Antibody variants against a RidA family protein

The target is a RidA family protein from Actinomycetota, possibly a single domain of it. The site is a mostly helical surface with adjoining loops, where hydrophobic patches lie among charged side chains. All structures and binding effects described here come from computation, not experiment.

Target sequence: MNEIVVPAGIAPPAANYALGVVTTEATRWLHTAGVVATRPDGSVPPSIEEQARTVWNNVGAILEAAAMPIASVVNVTTYVVAGVHLAPVMAARDRFMDGHLAASTLVVVPALARPDWLVEISLVAAR

Starting antibody Fv: VH: QVQLVQSGAEVKKPGASVKVSCKASGYTFTGFFLHWVRQAPGQGLEWMGRIRVVLGYAKYAPRLQDRVTMTRDTSTSTVYMELSSLRSEDTAVYYCARLEEDDEDLSDYWGQGTTVTVSS VL: DVVMTQSPLSLPVTLGQPASISCKSSQSLLYGDELELLNWFQQRPGQSPRRLIYEASNRSSGVPDRFSGSGSGTDFTLKISRVEAEDVGVYYCMQDLKTPYTFGQGTRLEIK

Computed backbone of the complex, before any changes:
Amino acid sequence: MNEIVVPAGIAPPAANYALGVVTTEATRWLHTAGVVATRPDGSVPPSIEEQARTVWNNVGAILEAAAMPIASVVNVTTYVVAGVHLAPVMAARDRFMDGHLAASTLVVVPALARPDWLVEISLVAAR
Amino acid sequence: QVQLVQSGAEVKKPGASVKVSCKASGYTFTGFFLHWVRQAPGQGLEWMGRIRVVLGYAKYAPRLQDRVTMTRDTSTSTVYMELSSLRSEDTAVYYCARLEEDDEDLSDYWGQGTTVTVSS
Amino acid sequence: DVVMTQSPLSLPVTLGQPASISCKSSQSLLYGDELELLNWFQQRPGQSPRRLIYEASNRSSGVPDRFSGSGSGTDFTLKISRVEAEDVGVYYCMQDLKTPYTFGQGTRLEIK
Repeated sequence: MNEIVVPAGIAPPAANYALGVVTTEATRWLHTAGVVATRPDGSVPPSIEEQARTVWNNVGAILEAAAMPIASVVNVTTYVVAGVHLAPVMAARDRFMDGHLAASTLVVVPALARPDWLVEISLVAAR
Repeated sequence: QVQLVQSGAEVKKPGASVKVSCKASGYTFTGFFLHWVRQAPGQGLEWMGRIRVVLGYAKYAPRLQDRVTMTRDTSTSTVYMELSSLRSEDTAVYYCARLEEDDEDLSDYWGQGTTVTVSS
Repeated sequence: DVVMTQSPLSLPVTLGQPASISCKSSQSLLYGDELELLNWFQQRPGQSPRRLIYEASNRSSGVPDRFSGSGSGTDFTLKISRVEAEDVGVYYCMQDLKTPYTFGQGTRLEIK
């Protein structure tokens, strides 16, 4: 069971995420690698808008293969390269999650491992 | 070539259910949402919901959520929309649509529409 | 729900002349201080809808450059620089910021 933590005395979340998630009695755990916007042929879309959609689609394929529903996602970490518009990245996450709230971290970094990678996402799911 | 082909017209009585299919081809089926939009005679467009095909998870318009179910079958590349407890005001053309862009293709794609008539 | 209001609802236009359609939303469509989540659709008589504009100002593939979108926040405009015969139909704005996604009432464009 996954439960959102709502602490007293600190600022509420600034976006669609939970400040913390408590997991109890989970029997399955999924930890993804850092997922980037590669297509099956190895190519990467040029725009941040397309990369954000592609990354989440790749995350979705991992969740499906592991039989883990969106409601089981407990933590999302997002890396975005400096100079890239954040709104498309955050919008793609919000649309994928459809109101589900996980703990979330978004960090702006100087670069990712390849110069054409603009966004990288890893997540944890538990059920 | 991206194509969405819907099932044929249906005539139903009030209180019945209808299930409309939308078969996709020409693209990676699981890579996109599919939306359902309906249009009553002489009226505007109404968004009914969308299904995230990769997971089979749907989000519905709140005023329909108690009566609508969207599902998919990845083996046949087909999405279904089922509307129950039909009323005369559900008489409409029902469209499926892929609205997200793909790679260098900024087009949307719509099915041909399925006419559902609810009459006593 | 976000209410979308179009004007005019009926738009007779002389062939070759410009046309302009207004769409107002009941709340800002700005996401993340940069994305205007407003779309324009065209529905020709007897056909399925087709998107012309996404994110307020970006043309979809295959849409002629005589179509342009502008606006921000709550006020949006679709312009056709020179109306052609094939432009006859109904035009809808739609927001995709918040579910349920909502359309305007439609603007019927006719050649007079």

The prefixes H: and L: mark the antibody's heavy and light chains, and unprefixed residues belong to the target. Numbering runs sequentially along each chain.

At the start, the binding loop CDR-H2 lays H:V54 against G60 and A61, and H:L55 against E64, I70 and F96, while H:R50 and H:R52 form salt bridges with D98. In the light chain, CDR-L1 covers the surface around A87, and L:D96 pairs with R95. Each mutant is built from and compared with the baseline, the best design so far.

1. H:Y57→E, in CDR-H2, ranks far higher than the starting design. The tyrosine rests against D98, whereas the glutamate lies against P69 and I70 and hydrogen-bonds to the I70 backbone. A carboxylate suits a backbone NH, which plausibly explains the gain. Elsewhere, H:V54 reaches F96 and H:E100 reaches R53, while H:R52 loses its bond to the R95 backbone. This mutant becomes the baseline.

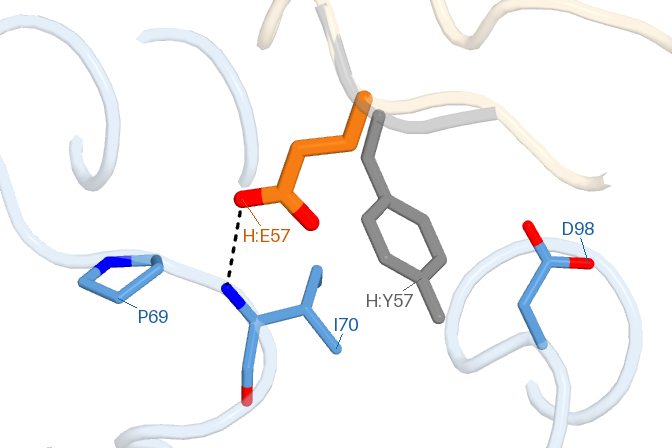
H:Y57→E is shown with P69, I70 and D98, with the old side chain gray, the new one orange and target residues blue. Dashes in these pictures mark polar contacts in a single prediction; the discussion ignores those that don't recur across predictions.

2. H:T30→Q in CDR-H1, together with H:R52→F in CDR-H2, comes out behind in the prediction. H:Q30 loses the threonine's faint touch on N57. H:F52 stays against F96 but gives up the arginine's I70 contact, F96 backbone bond and D98 salt bridge. H:V54 also leaves F96, and H:D103 leaves P46. A rigid ring may fit poorly here, but either replacement could be responsible, and neither is kept.

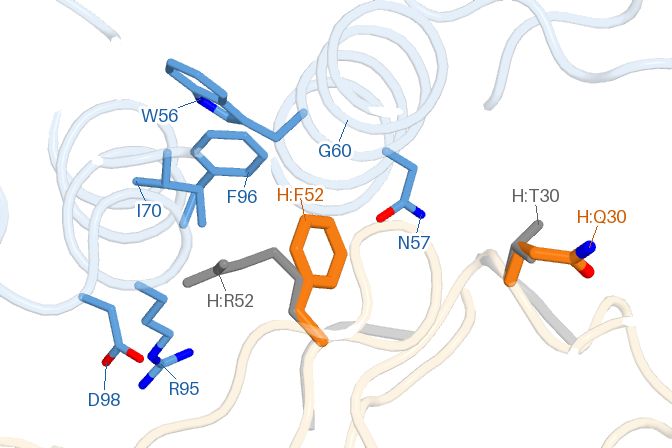
H:R52→F and H:T30→Q appear with target residues including N57, I70, F96 and D98.

3. H:E57→L makes the antibody far less likely to bind, by the model. No reliable complex is predicted, so the leucine's contacts are unknown. Its side chain cannot reproduce the glutamate's hydrogen bond to the I70 backbone, which suggests that hydrophobic bulk beside P69 and I70 is not enough. The glutamate stays.

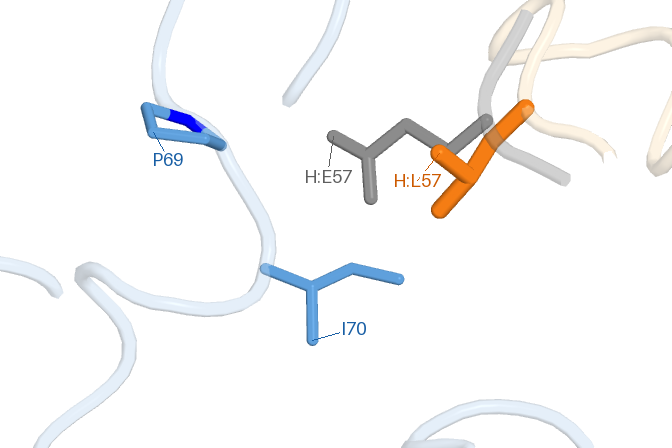
H:E57→L is drawn beside P69 and I70.

4. H:L55→N in CDR-H2 and L:Y31→L in CDR-L1 together underperform by a wide margin in silico. In the baseline, H:L55 nestles among G60, L63, E64, I70 and F96. L:Y31 covers A87, M90 and A91, hydrogen-bonding to D94 and the M90 and A91 backbones. The mutant cannot be placed with confidence and is dropped. Putting an amide in a largely hydrophobic patch or removing the tyrosine hydroxyl could each be costly.

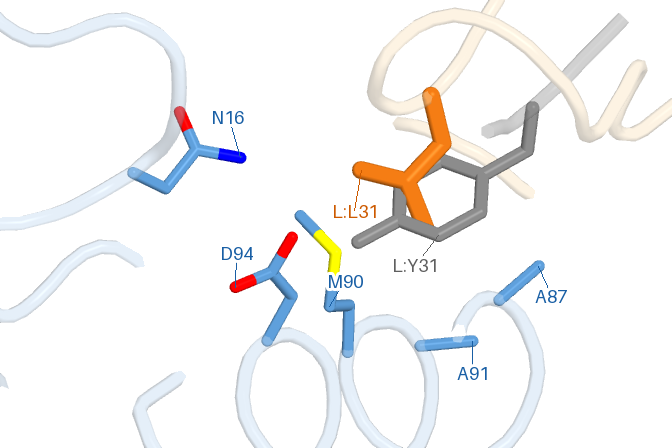
L:Y31→L is shown with target residues including A87, M90, A91 and D94.

5. H:T30→L, paired with H:K59→R in CDR-H2, ranks far lower. The leucine only grazes N57, as the threonine does. The arginine keeps the lysine's contact with D98 and adds a hydrogen bond to its backbone, while H:E57 slips off P69. These small shifts do not explain so large a drop, and the baseline stands.

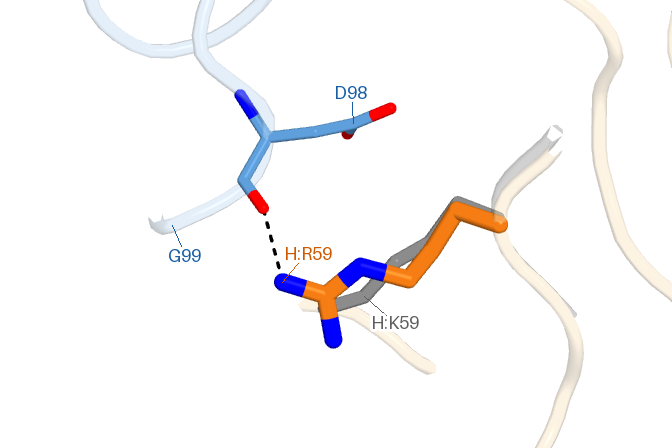
H:K59→R appears next to D98 and G99.

6. L:E34→F in CDR-L1 and L:D96→S in CDR-L3 come out far behind in the prediction. L:E34 hydrogen-bonds to H85 and rests against H85 and A87, while L:D96 holds R95 through a salt bridge and its own backbone. The mutant has no dependable docked arrangement and is set aside. Losing acidic partners for histidine and arginine is a plausible cause, though the two effects cannot be separated.

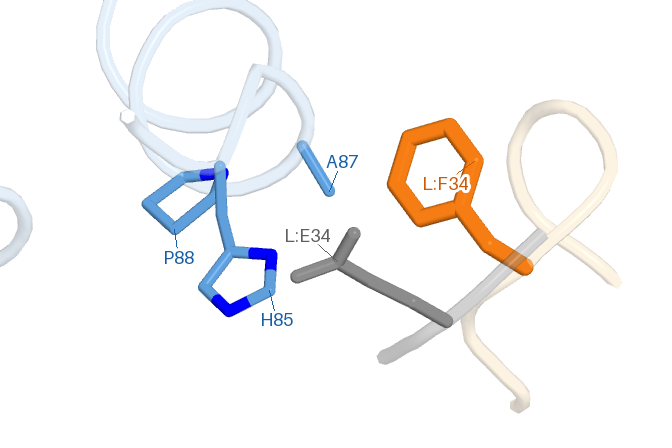
L:E34→F is drawn with H85, A87 and P88.

7. With H:V54→K and H:K59→H, both in CDR-H2, the antibody is much less likely to bind, by the model. The baseline valine sits against G60, A61 and F96, and H:K59 lies along D98. The mutant's placement is too uncertain to read contacts from. A long, charged side chain may suit the valine's nonpolar patch poorly, or histidine may be a poorer neighbour for D98. Neither replacement is retained.

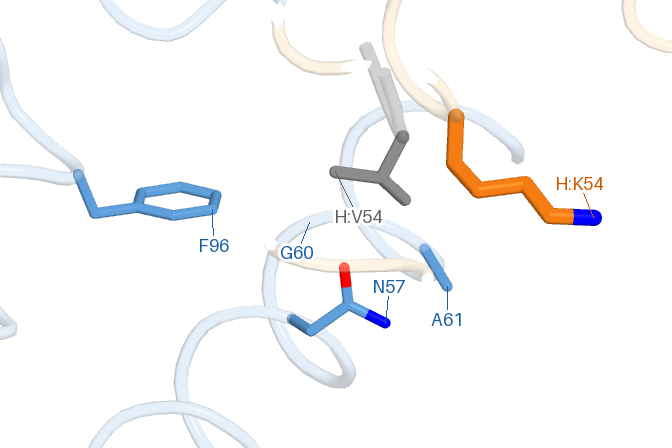
H:V54→K is shown with N57, G60, A61 and F96, with the mutant laid onto the earlier design's pose.

8. H:E101→Y, in CDR-H3, outperforms the baseline in silico. Both residues hydrogen-bond to R53 through their own backbone, so the ring adds no evident contact. However, H:G31 gains a backbone hydrogen bond to R53, and H:F32 settles against it too. The benefit may therefore be indirect, through better seating of CDR-H1. H:Y101 is carried forward.

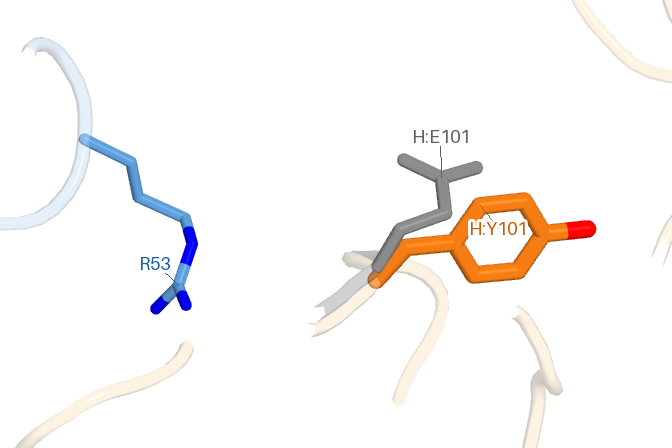
H:E101→Y appears beside R53.

9. H:R52→K, with L:L37→F in CDR-L1, comes out ahead in the prediction. The lysine preserves the arginine's contacts with I70 and F96, its bond to the F96 backbone and its D98 salt bridge. L:F37 reaches A91, whereas the leucine has no lasting contact. A larger hydrophobic group closing a gap is a reasonable reading, but neither replacement is tested alone. Both enter the baseline.

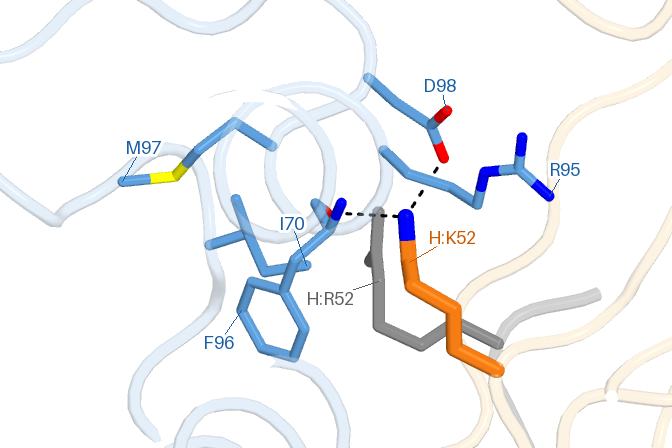
H:R52→K is drawn with I70, R95, F96, M97 and D98.

10. H:V54→Y combined with H:K59→N ranks far lower. The tyrosine keeps the valine's contacts with G60 and A61 but not N57. The asparagine stays against D98, gaining a hydrogen bond but lacking the lysine's charge. The backbone bond to N57 passes from H:T30 to H:G31, and H:E57 leaves P69. Extra bulk may displace the loop, or the lost charge may matter. The baseline is unchanged.

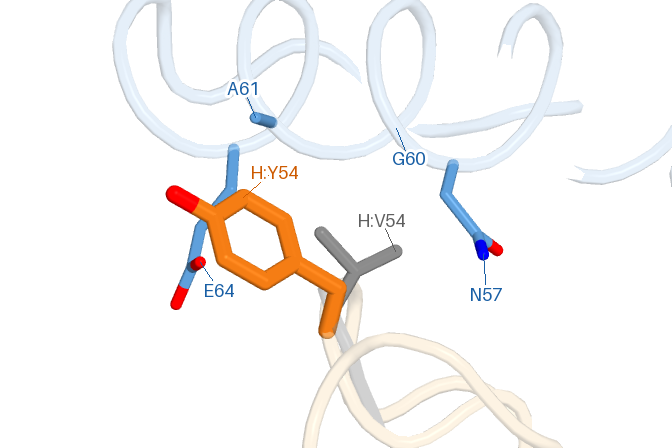
H:V54→Y is shown with N57, G60, A61 and E64.

11. L:G32→H, in CDR-L1, ranks about level with the baseline. The glycine only brushes A87, while the histidine leans on M90. Meanwhile H:G31, H:F32 and H:E100 lose their contacts with R53. A gain on one side of the interface may offset a loss on the other, and the glycine stays.

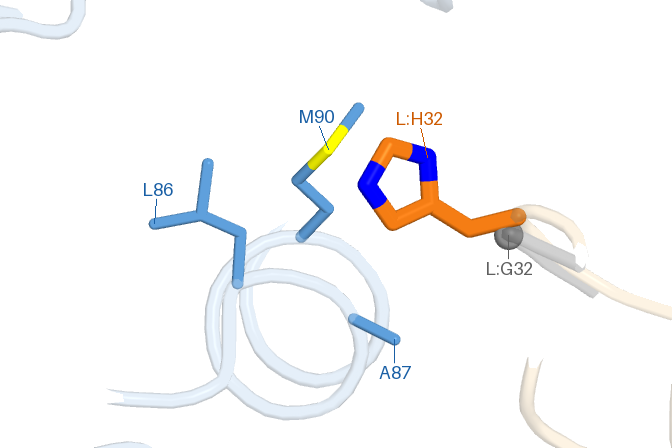
L:G32→H appears with L86, A87 and M90.

12. H:G31→T in CDR-H1 and H:Y101→R in CDR-H3 perform much like the baseline in silico. The threonine retains the backbone bond to R53 and adds contact with P40. H:R101 also bonds to R53 through its backbone, where the tyrosine in this baseline makes only glancing contact. Such bonds need no particular side chain, which may explain the tolerance. Neither replacement is adopted.

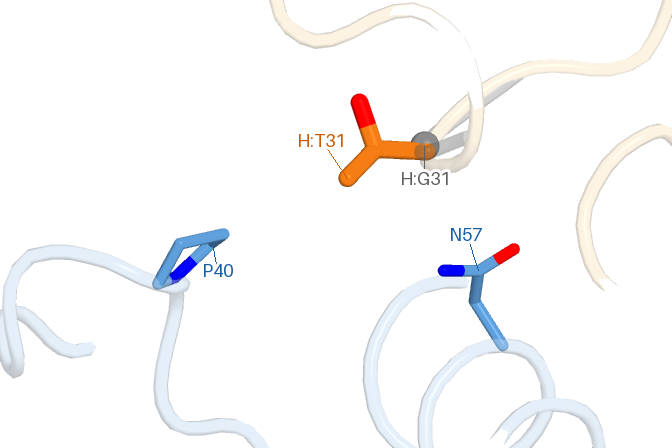
H:G31→T is drawn with P40 and N57.

13. L:S60→D, in CDR-L2, leaves the antibody about as likely to bind, by the model. Neither residue makes sustained contact with the target, so the added charge probably lies too far away to matter. The serine remains.

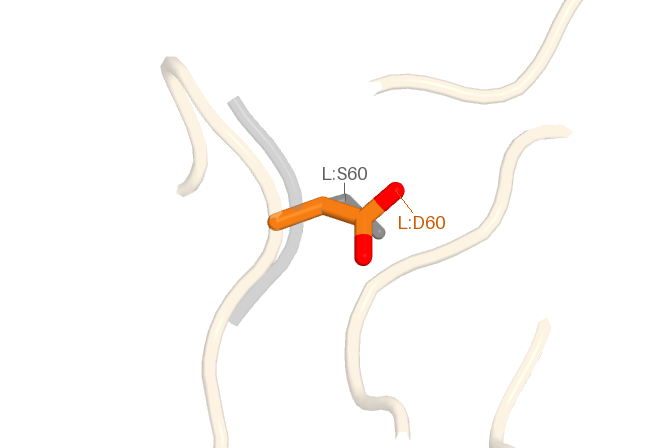
L:S60→D is shown with no target residue near enough to draw.

14. H:D102→R, in CDR-H3, comes out roughly even in the prediction. The aspartate sits near E50, another negative charge, while the arginine just skims E49 and E50. Reversing the charge looks attractive, but loose contacts, perhaps screened by water, may contribute little. The baseline keeps its aspartate.

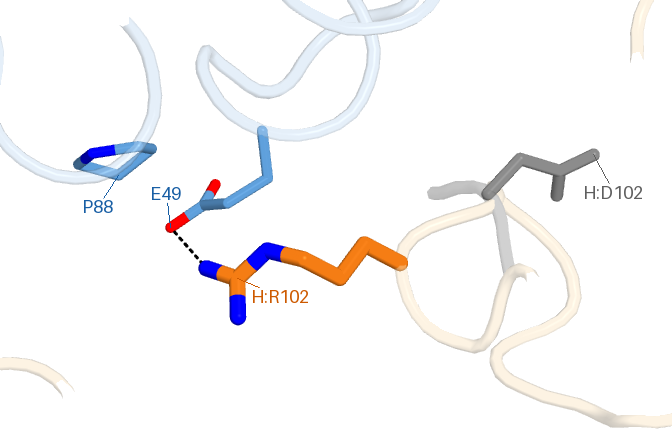
H:D102→R appears with E49 and P88, with the old binder laid onto the new pose.

15. H:K52→I ranks about the same as the baseline. The isoleucine stays against F96 but loses the I70 contact, the F96 backbone bond and the D98 salt bridge. H:L55 also leaves F96, and the framework residue H:R72 loses its salt bridge with E64. L:T99 now touches and hydrogen-bonds to D98, perhaps compensating. A positive charge at H:52 thus seems dispensable, although the lysine is retained.

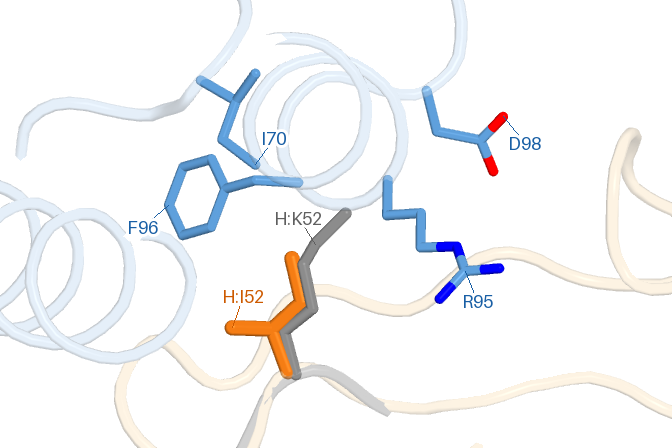
H:K52→I is drawn with I70, R95, F96 and D98.

16. H:G31→A performs on a par with the baseline in silico. Alanine makes the same backbone hydrogen bond to R53 as glycine, so its methyl group appears to be accommodated without benefit. It is not carried forward.

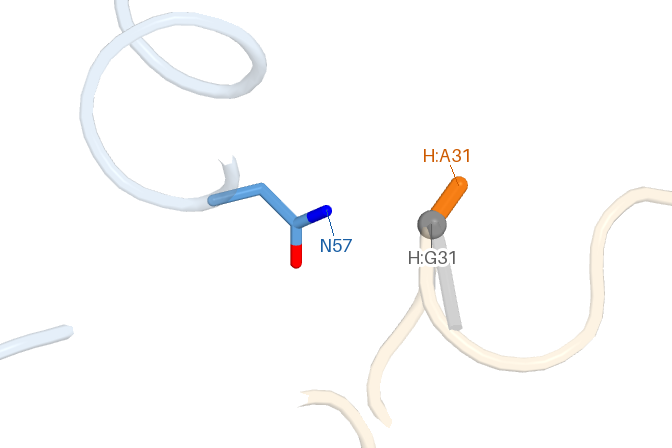
H:G31→A is shown beside N57.

The best design overall is mutant 9, which carries H:Y57→E, H:E101→Y, H:R52→K and L:L37→F. It ranks far higher than the start, and its interface is predicted with confidence.

Final sequence: VH: QVQLVQSGAEVKKPGASVKVSCKASGYTFTGFFLHWVRQAPGQGLEWMGRIKVVLGEAKYAPRLQDRVTMTRDTSTSTVYMELSSLRSEDTAVYYCARLEYDDEDLSDYWGQGTTVTVSS VL: DVVMTQSPLSLPVTLGQPASISCKSSQSLLYGDELEFLNWFQQRPGQSPRRLIYEASNRSSGVPDRFSGSGSGTDFTLKISRVEAEDVGVYYCMQDLKTPYTFGQGTRLEIK

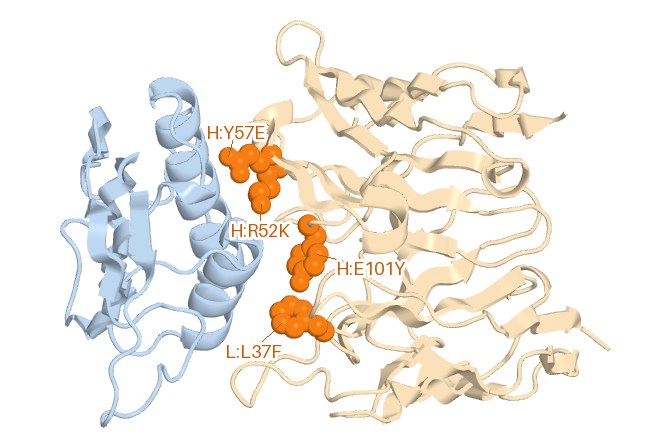
The whole final complex is shown with the target pale blue, the binder pale orange and the side chains that differ from the start as orange spheres.

The predictions favor a binder that grips the region around I70, F96 and D98 with CDR-H2. The clearest preference is at H:57, where glutamate can accept a hydrogen bond from the I70 backbone and ranks far above tyrosine or leucine. Nearby, the favored arrangement has a compact hydrophobic residue at H:54, leucine at H:55 and lysine at H:59, although that evidence comes from paired replacements. H:52 accepts lysine or isoleucine against F96.

In the light chain, the favored design keeps a hydrogen-bonding aromatic at L:31, acidic residues at L:34 and L:96 facing H85 and R95, and phenylalanine at L:37 against A91, again on paired evidence. Around R53, tyrosine at H:101 is preferred to glutamate, while H:31 tolerates small side chains.

The predictions argue against removing the H:57 carboxylate, and more tentatively against bulky or charged residues at H:54, a polar residue at H:55, or stripping the light chain's polar contacts. Extra contact at L:32 and charge changes at L:60 or H:102 bring no clear gain in predicted binding.